# A minibinder against a bacterial transcriptional regulator

The target was a predicted transcriptional regulator from bacteria.

Target sequence: MDLKTPSDLLRGHTDTIVLSILIKGDSYGYKIHKAIMEKAENQFELKEATLYSSYRRLEQGGYITAYWGDESQGGRRKYYRITGKGKELYRQNKEDWEFSQRILNKLLEGE

Starting binder sequence: SMTLEEKLEESAEEIRKHPPEDSWAALEEAMKKFAEQAGLSVDEAMDIFLKWAIENNVSLYAQ

Modelled complex:
Amino acid sequence: MDLKTPSDLLRGHTDTIVLSILIKGDSYGYKIHKAIMEKAENQFELKEATLYSSYRRLEQGGYITAYWGDESQGGRRKYYRITGKGKELYRQNKEDWEFSQRILNKLLEGE
Amino acid sequence: SMTLEEKLEESAEEIRKHPPEDSWAALEEAMKKFAEQAGLSVDEAMDIFLKWAIENNVSLYAQ
Repeated sequence: MDLKTPSDLLRGHTDTIVLSILIKGDSYGYKIHKAIMEKAENQFELKEATLYSSYRRLEQGGYITAYWGDESQGGRRKYYRITGKGKELYRQNKEDWEFSQRILNKLLEGE
Repeated sequence: SMTLEEKLEESAEEIRKHPPEDSWAALEEAMKKFAEQAGLSVDEAMDIFLKWAIENNVSLYAQ
């Protein structure tokens, strides 16, 4: 990844961010996008294509499953559900991030 | 005849015509068309399109 902006740095965590939304309940792509924007207080944006790429990657890896919405929704909304494998990935990635943050805090602040 | 870049841009424009709530379905429909035009599988088309969109910071939602 070529890290030229703060958004580029955060894009490296896209899969974990998507899983953090889905661990709280099933959702669909646009709703996930809105939830991320809301949690970031509109200070950071994951572009649609980055999110679609993440959904495909996570589904291909068995971390989420997909189903189409019911016919009252027109059948056009693809919902995602986190799997047990996905919950494990989320927990591991979050632990790795928290460890990295603690170490960097010590190294960068001299403490 | 259209270049690869022109086909990708046309696909993005087609997706943007749909409400954001329907954008995943619109993406799949556009990728079926792109795949047929380019002689690719839908998965190959999707990989090419999403990589292009990410690299070029292309918006896929209606303004």

All structures and outcomes described here were computed from models of the binding interface, and none was measured.

## Helices 2 and 3 and the C-terminal loop

Carrying D43P/D47R/A53S, the binder was predicted to be far weaker than the starting design. Its Asp43 and Asp47 had formed salt bridges with target Arg56, while its Ala53 only grazed target Ala49. The variant could not be placed reliably on the target. Removing both acids and bringing a positive charge near Arg56 probably hurt, and proline may have distorted helix 3.

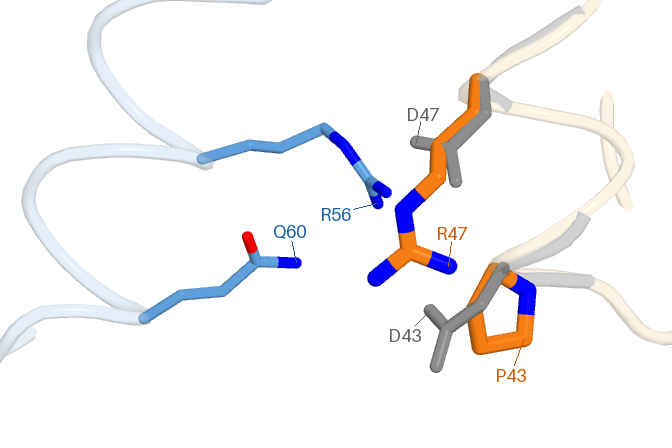
D47R and D43P are overlaid on the earlier pose near target Arg56 and Gln60, with old side chains gray, new ones orange and target residues blue. Only one of the repeated predictions is pictured each time, with dashes for its possible hydrogen bonds; the text goes by what most predictions agree on, which may be fewer bonds.

After E28Q/Y61L, the modelled binder held on about as tightly as the running best, still the starting design. Binder Glu28 had packed against target Trp68 and paired with target Lys78, whereas glutamine made no lasting contact. Binder Tyr61 had touched target Tyr30, His33 and Glu48, and leucine kept only Glu48. The lost contacts seemed dispensable in this setting.

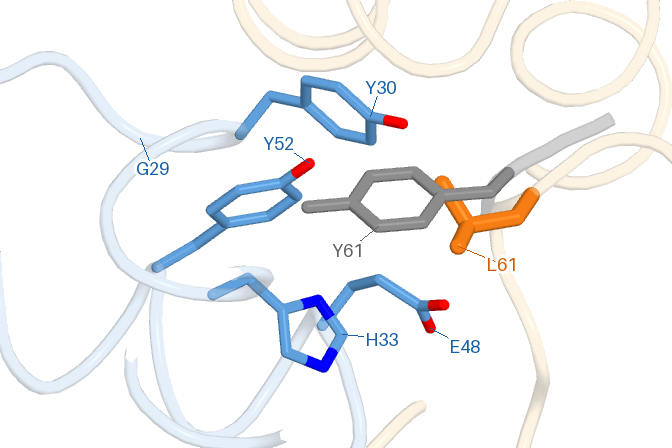
Y61L is shown beside target Tyr30, His33, Glu48 and Tyr52.

With A26L/L60A engineered in, the target was expected to find the binder a much looser partner. Binder Leu60 had rested against target Glu48, Ala49 and Tyr52, while binder Ala26 had no stable contact. No dependable binding arrangement emerged. Alanine may have left that patch uncovered, although the larger residue at 26 could also have disturbed the fold.

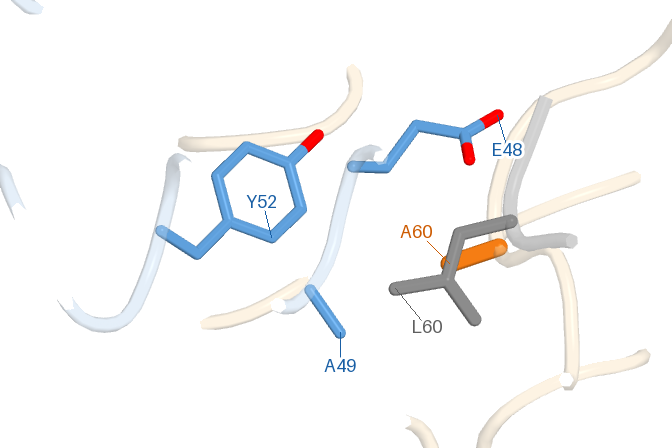
L60A is shown with target Glu48, Ala49 and Tyr52.

The variant carrying E28M/D43G/L50I was predicted to bind far more weakly than the running best, and its position on the target was uncertain. The mutations removed the acids that paired with target Lys78 and Arg56. They also reshaped binder Leu50, which had lain against target Ala49, Tyr52 and Ser53. Any of these changes could have contributed.

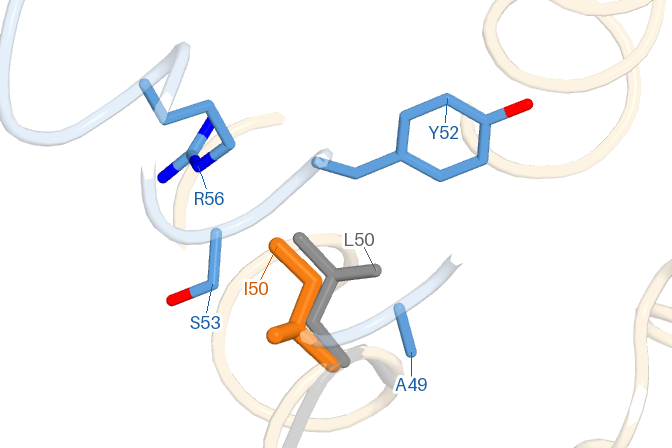
L50I is overlaid on the earlier pose beside target Ala49, Tyr52, Ser53 and Arg56.

After E28Y/E29P/L50V, the binder's computed hold was looser than that of the running best. Its Tyr28 lost the glutamate's contacts, and its Val50 reached only target Ser53. Binder Leu60 slipped off target Ala49, although binder Asn57 gained packing against target Lys47. The shorter valine plausibly covered too little surface, and binder Pro29, without a stable target contact, may have strained helix 2.

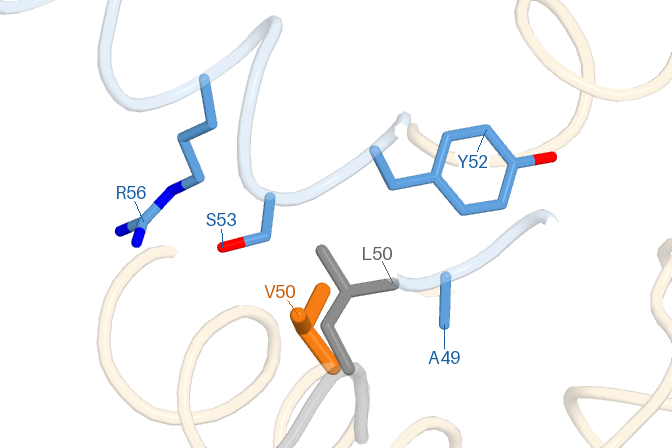
L50V is shown with target Ala49, Tyr52, Ser53 and Arg56.

Engineering in D47Y/L50T gave the target a looser predicted partner. Binder Tyr47 offered nothing in place of the salt bridge to target Arg56. Binder Thr50 lost target Tyr52 and only brushed Ala49 and Ser53, suggesting that a small polar residue stood in poorly for leucine. A new backbone hydrogen bond between binder Ile54 and target Lys47 did not compensate.

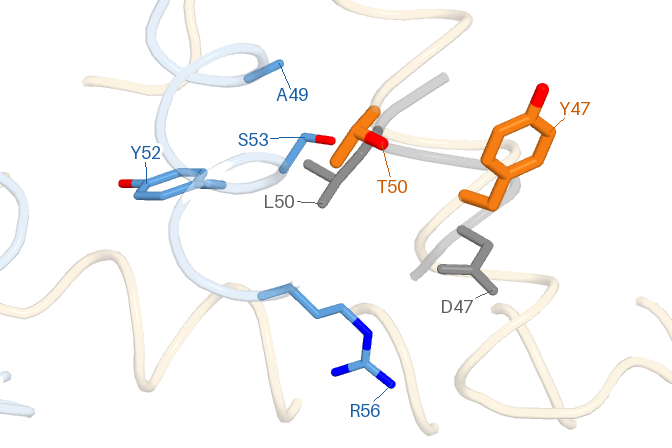
L50T and D47Y are shown near target Ala49, Tyr52, Ser53 and Arg56.

Carrying E29R/L60I, the binder was predicted to be about as strong as the running best. Its residue 29 had no persistent target contact before or after. Its Ile60 gave up target Glu48 and Ala49 but stayed against Tyr52, so a sizeable hydrophobic group on that ring may have been enough. The starting design remained the running best.

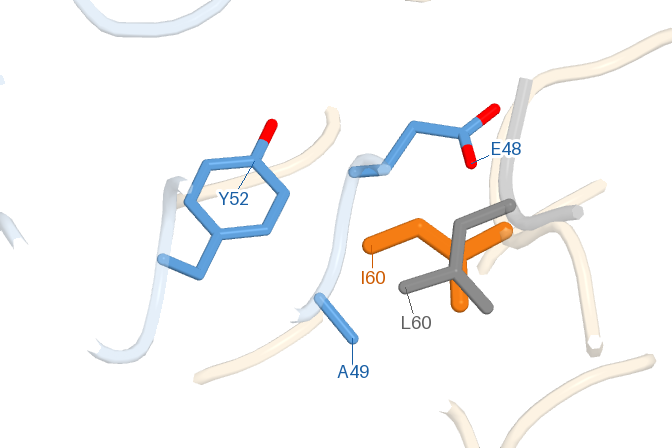
L60I is shown beside target Glu48, Ala49 and Tyr52.

After A25P/L60Q, the binder was expected to hold on far more loosely, and the model settled on no trustworthy placement. Glutamine put a polar amide where binder Leu60 had covered target Ala49 and Tyr52. Binder Ala25 had only skimmed target Arg76, so any harm from proline more likely came through the backbone of helix 2.

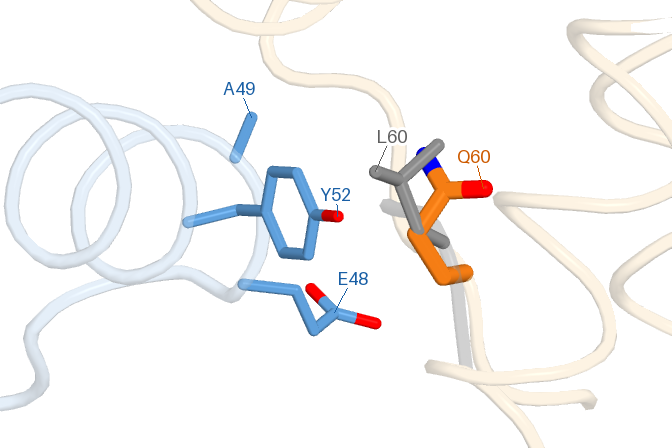
L60Q is shown with target Glu48, Ala49 and Tyr52.

## The loop before helix 2 and the face of helix 3

With D22F/I54E engineered in, the target was predicted to find the binder a tighter partner, and this variant became the running best. Binder Asp22 had scarcely reached target Arg76, but phenylalanine lay along target Gly74, Gly75, Arg76 and Arg77. Glycines leave the backbone exposed, which probably suited a flat ring.

Binder Ile54 had packed against target Ala49 and Thr50. Glutamate kept the Thr50 packing, hydrogen-bonded to that residue and added a backbone hydrogen bond with target Lys47. Meanwhile, binder Glu21 lost contact with target Tyr30. Either mutation, or both, could have supplied the gain.

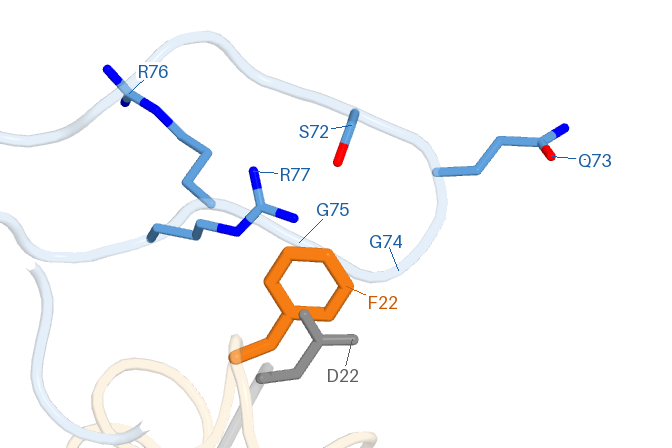
D22F is shown along the target loop from Ser72 to Arg77.

Carrying F22Y/Y61V, the binder was computed to be weaker than the new running best. Its Tyr22 stayed on the target loop but lost Gly74. Its Val61 kept target Glu48 while losing Tyr30 and His33, including a hydrogen bond to His33 present in the running best. Binder Glu54 traded its bond with target Lys47 for packing on Ala49 and a hydrogen bond to Ser53. Reduced coverage by either binder loop could explain the decline.

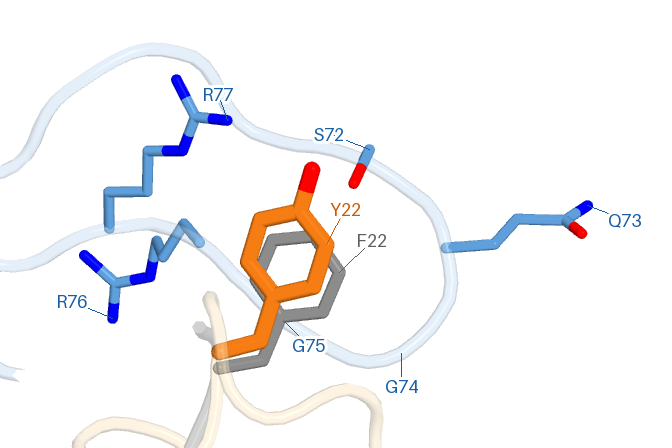
F22Y is shown beside target Gly74, Gly75, Arg76 and Arg77.

After E21G/L27I/L50I, the predicted hold was far looser than that of the running best, with no reliable bound arrangement. Binder Glu21 had touched target Tyr28 and Arg77, and both leucines had pressed on target Tyr52. Isoleucine branches closer to the backbone than leucine and may have fitted these helical sites poorly, while glycine removed a contacting side chain altogether.

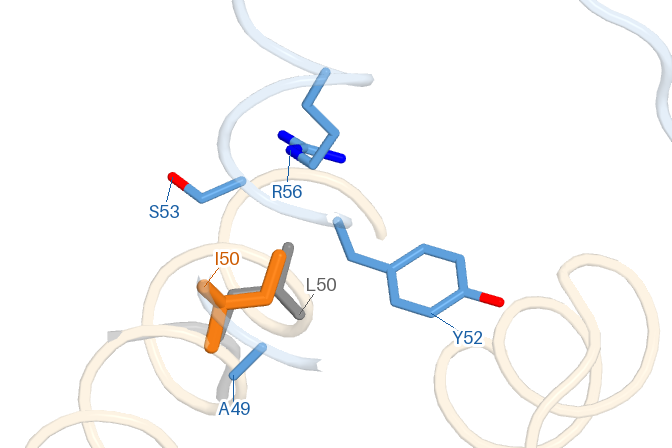
L50I is shown with target Ala49, Tyr52, Ser53 and Arg56.

Introducing M46E/Y61E made the binder a looser partner in the prediction. Its Glu46 replaced methionine's packing on target Arg56 with a salt bridge, but its Asp43 lost the bridge to that same arginine. Binder Glu61 left target Tyr30 and His33 and sat close to target Glu48. Repulsion between those acids may have outweighed their new backbone hydrogen bond.

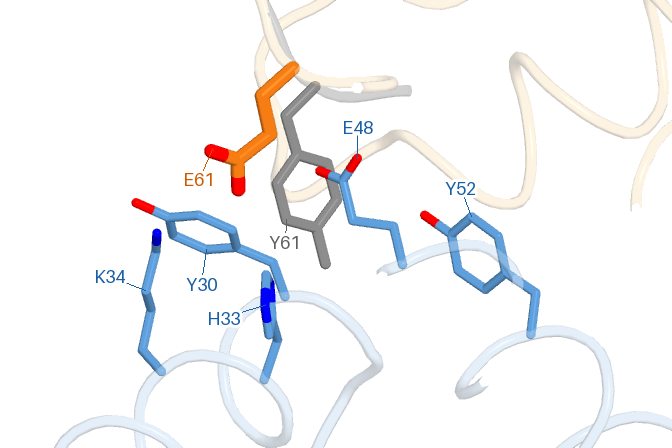
Y61E is shown among target Tyr30, His33, Lys34, Glu48 and Tyr52.

## The surfaces on either side of target Tyr52

Carrying S23A/W24L, the binder was predicted to be stronger than the running best, and both mutations were carried forward. Its Ala23 gave up serine's hydrogen bond to target Tyr52 and only grazed that residue. Binder Trp24 had been packing against target Tyr52 and Lys78, and leucine kept both while reaching Tyr55 and Tyr80. The smaller side chain may have settled more easily among these tyrosines, though its effect was not isolated.

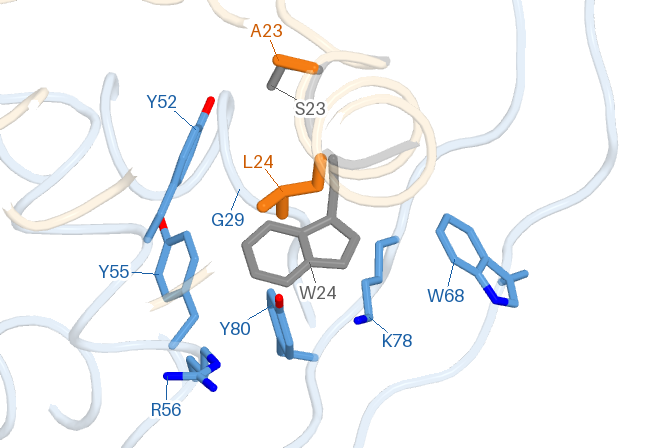
W24L and S23A are shown with target Tyr52, Tyr55, Lys78 and Tyr80.

After A53V/Y61W, the modelled binder held on far more loosely than the running best, despite several new contacts. Its Val53 packed against target Ala49, which alanine had hardly reached. Its Trp61 lost the hydrogen bond to target His33 but gained one to Tyr52 and a backbone bond with Glu48. Binder Glu28, Asn57 and Leu60 also gained interactions.

However, binder Glu54 lost its packing and hydrogen bond with target Thr50, and binder Leu60 stopped packing against target Glu48. The added bulk may have displaced helix 3, but the contacts alone did not explain so large a drop.

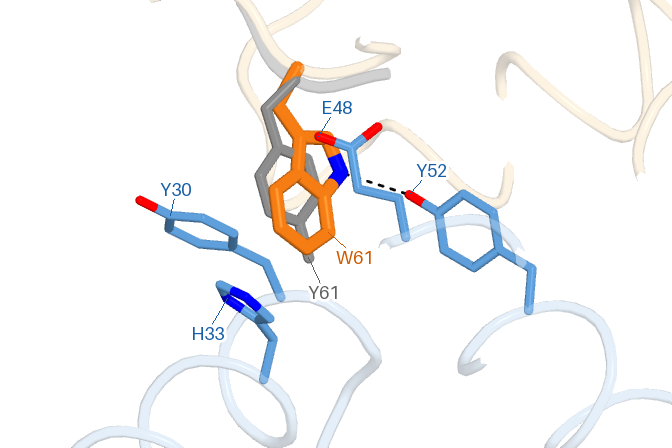
Y61W is shown beside target Tyr30, His33, Glu48 and Tyr52.

With A25W/L60N built in, the target was expected to find the binder a much looser partner, and no convincing complex was obtained. In the running best, binder Ala25 sat against target Trp68, where tryptophan may have lacked room. Binder Leu60 had touched target Glu48 and Tyr52, and the polar asparagine probably could not reproduce that packing.

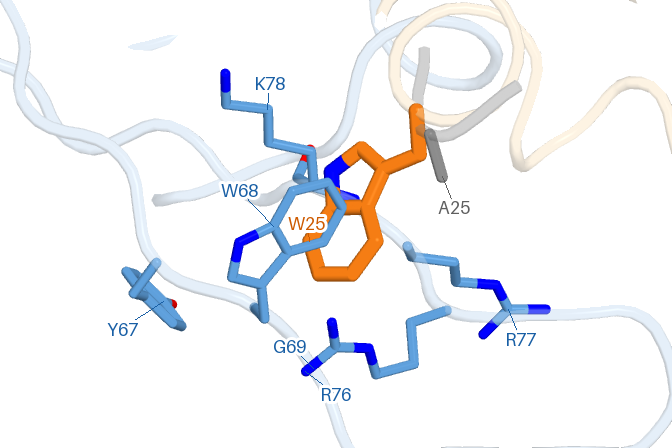
A25W is overlaid on the earlier pose near target Trp68, Arg76 and Lys78.

Carrying E9R/L24Q/Y61H, the binder was computed to be stronger and became the running best. Its residue 9, in helix 1, had no stable target contact in either form. Its Gln24 lost target Tyr55, kept Tyr52 and Lys78, and hydrogen-bonded to Tyr80.

Binder His61 left target His33, packed against Tyr30, Glu48 and Tyr52, and hydrogen-bonded to Glu48 and Tyr52. It also made a backbone bond with target Glu48, as did binder Leu60 in place of its packing there. The compact polar ring may have allowed these bonds without tryptophan's bulk, although the credit could not be divided among the mutations.

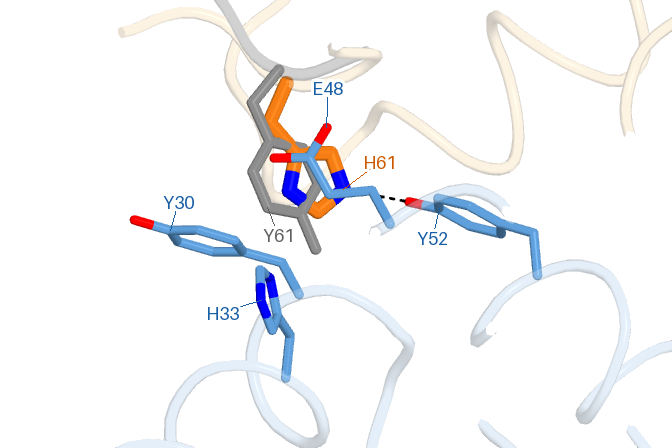
Y61H is shown with target Tyr30, His33, Glu48 and Tyr52.

After L27I/M46K, the binder was predicted to hold on far more loosely than the running best, and its placement became unreliable. Its Leu27 had packed against target Tyr52 and its Met46 against target Arg56. Lysine probably brought an unfavorable positive charge toward that arginine, and isoleucine may again have fitted helix 2 poorly.

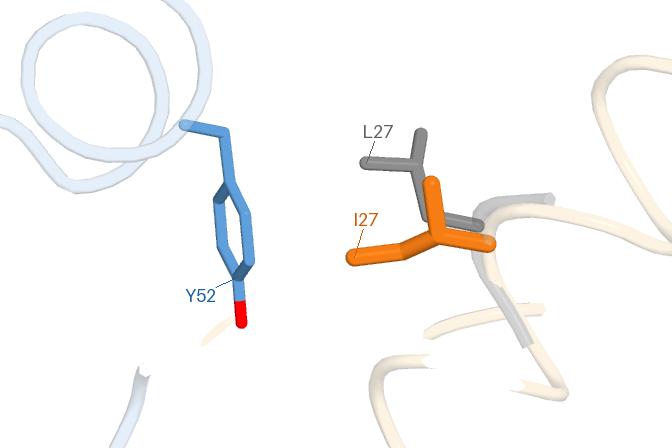
L27I is overlaid on the earlier pose beside target Tyr52.

## The whole interface

The best design overall carried E9R/D22F/S23A/W24Q/I54E/Y61H. It was predicted to bind far better than the starting design, and its interface was modelled with confidence.

Final binder sequence: SMTLEEKLRESAEEIRKHPPEFAQAALEEAMKKFAEQAGLSVDEAMDIFLKWAEENNVSLHAQ

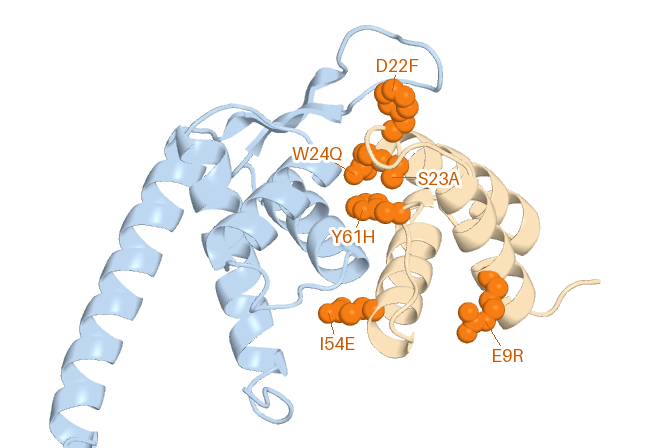
The final complex is shown with the target pale blue, the binder pale orange and the side chains that differ from the start as orange spheres.

Because every variant combined mutations, the preferences at single positions remained inferences. The predictions favored a hydrophobic center of binder Leu27, Leu50 and Leu60 around target Tyr52. Beside it, they favored keeping binder Asp43 and Asp47 paired with target Arg56, with binder Met46 packed against it.

Around that center, the favored binder had phenylalanine at 22 on the target's glycine-rich loop and glutamate at 54 by target Thr50. It also had hydrogen-bonding side chains of moderate size, glutamine at 24 for target Tyr80 and histidine at 61 for target Glu48 and Tyr52.

The predictions disfavored variants with positive charge facing target Arg56, proline in the binder's helices, or side chains branched near the backbone at binder positions 27 and 50. They also argued against added bulk at 25 and against valine, glutamate or tryptophan at 61. At binder position 60 they tolerated isoleucine, while small or polar side chains appeared best avoided.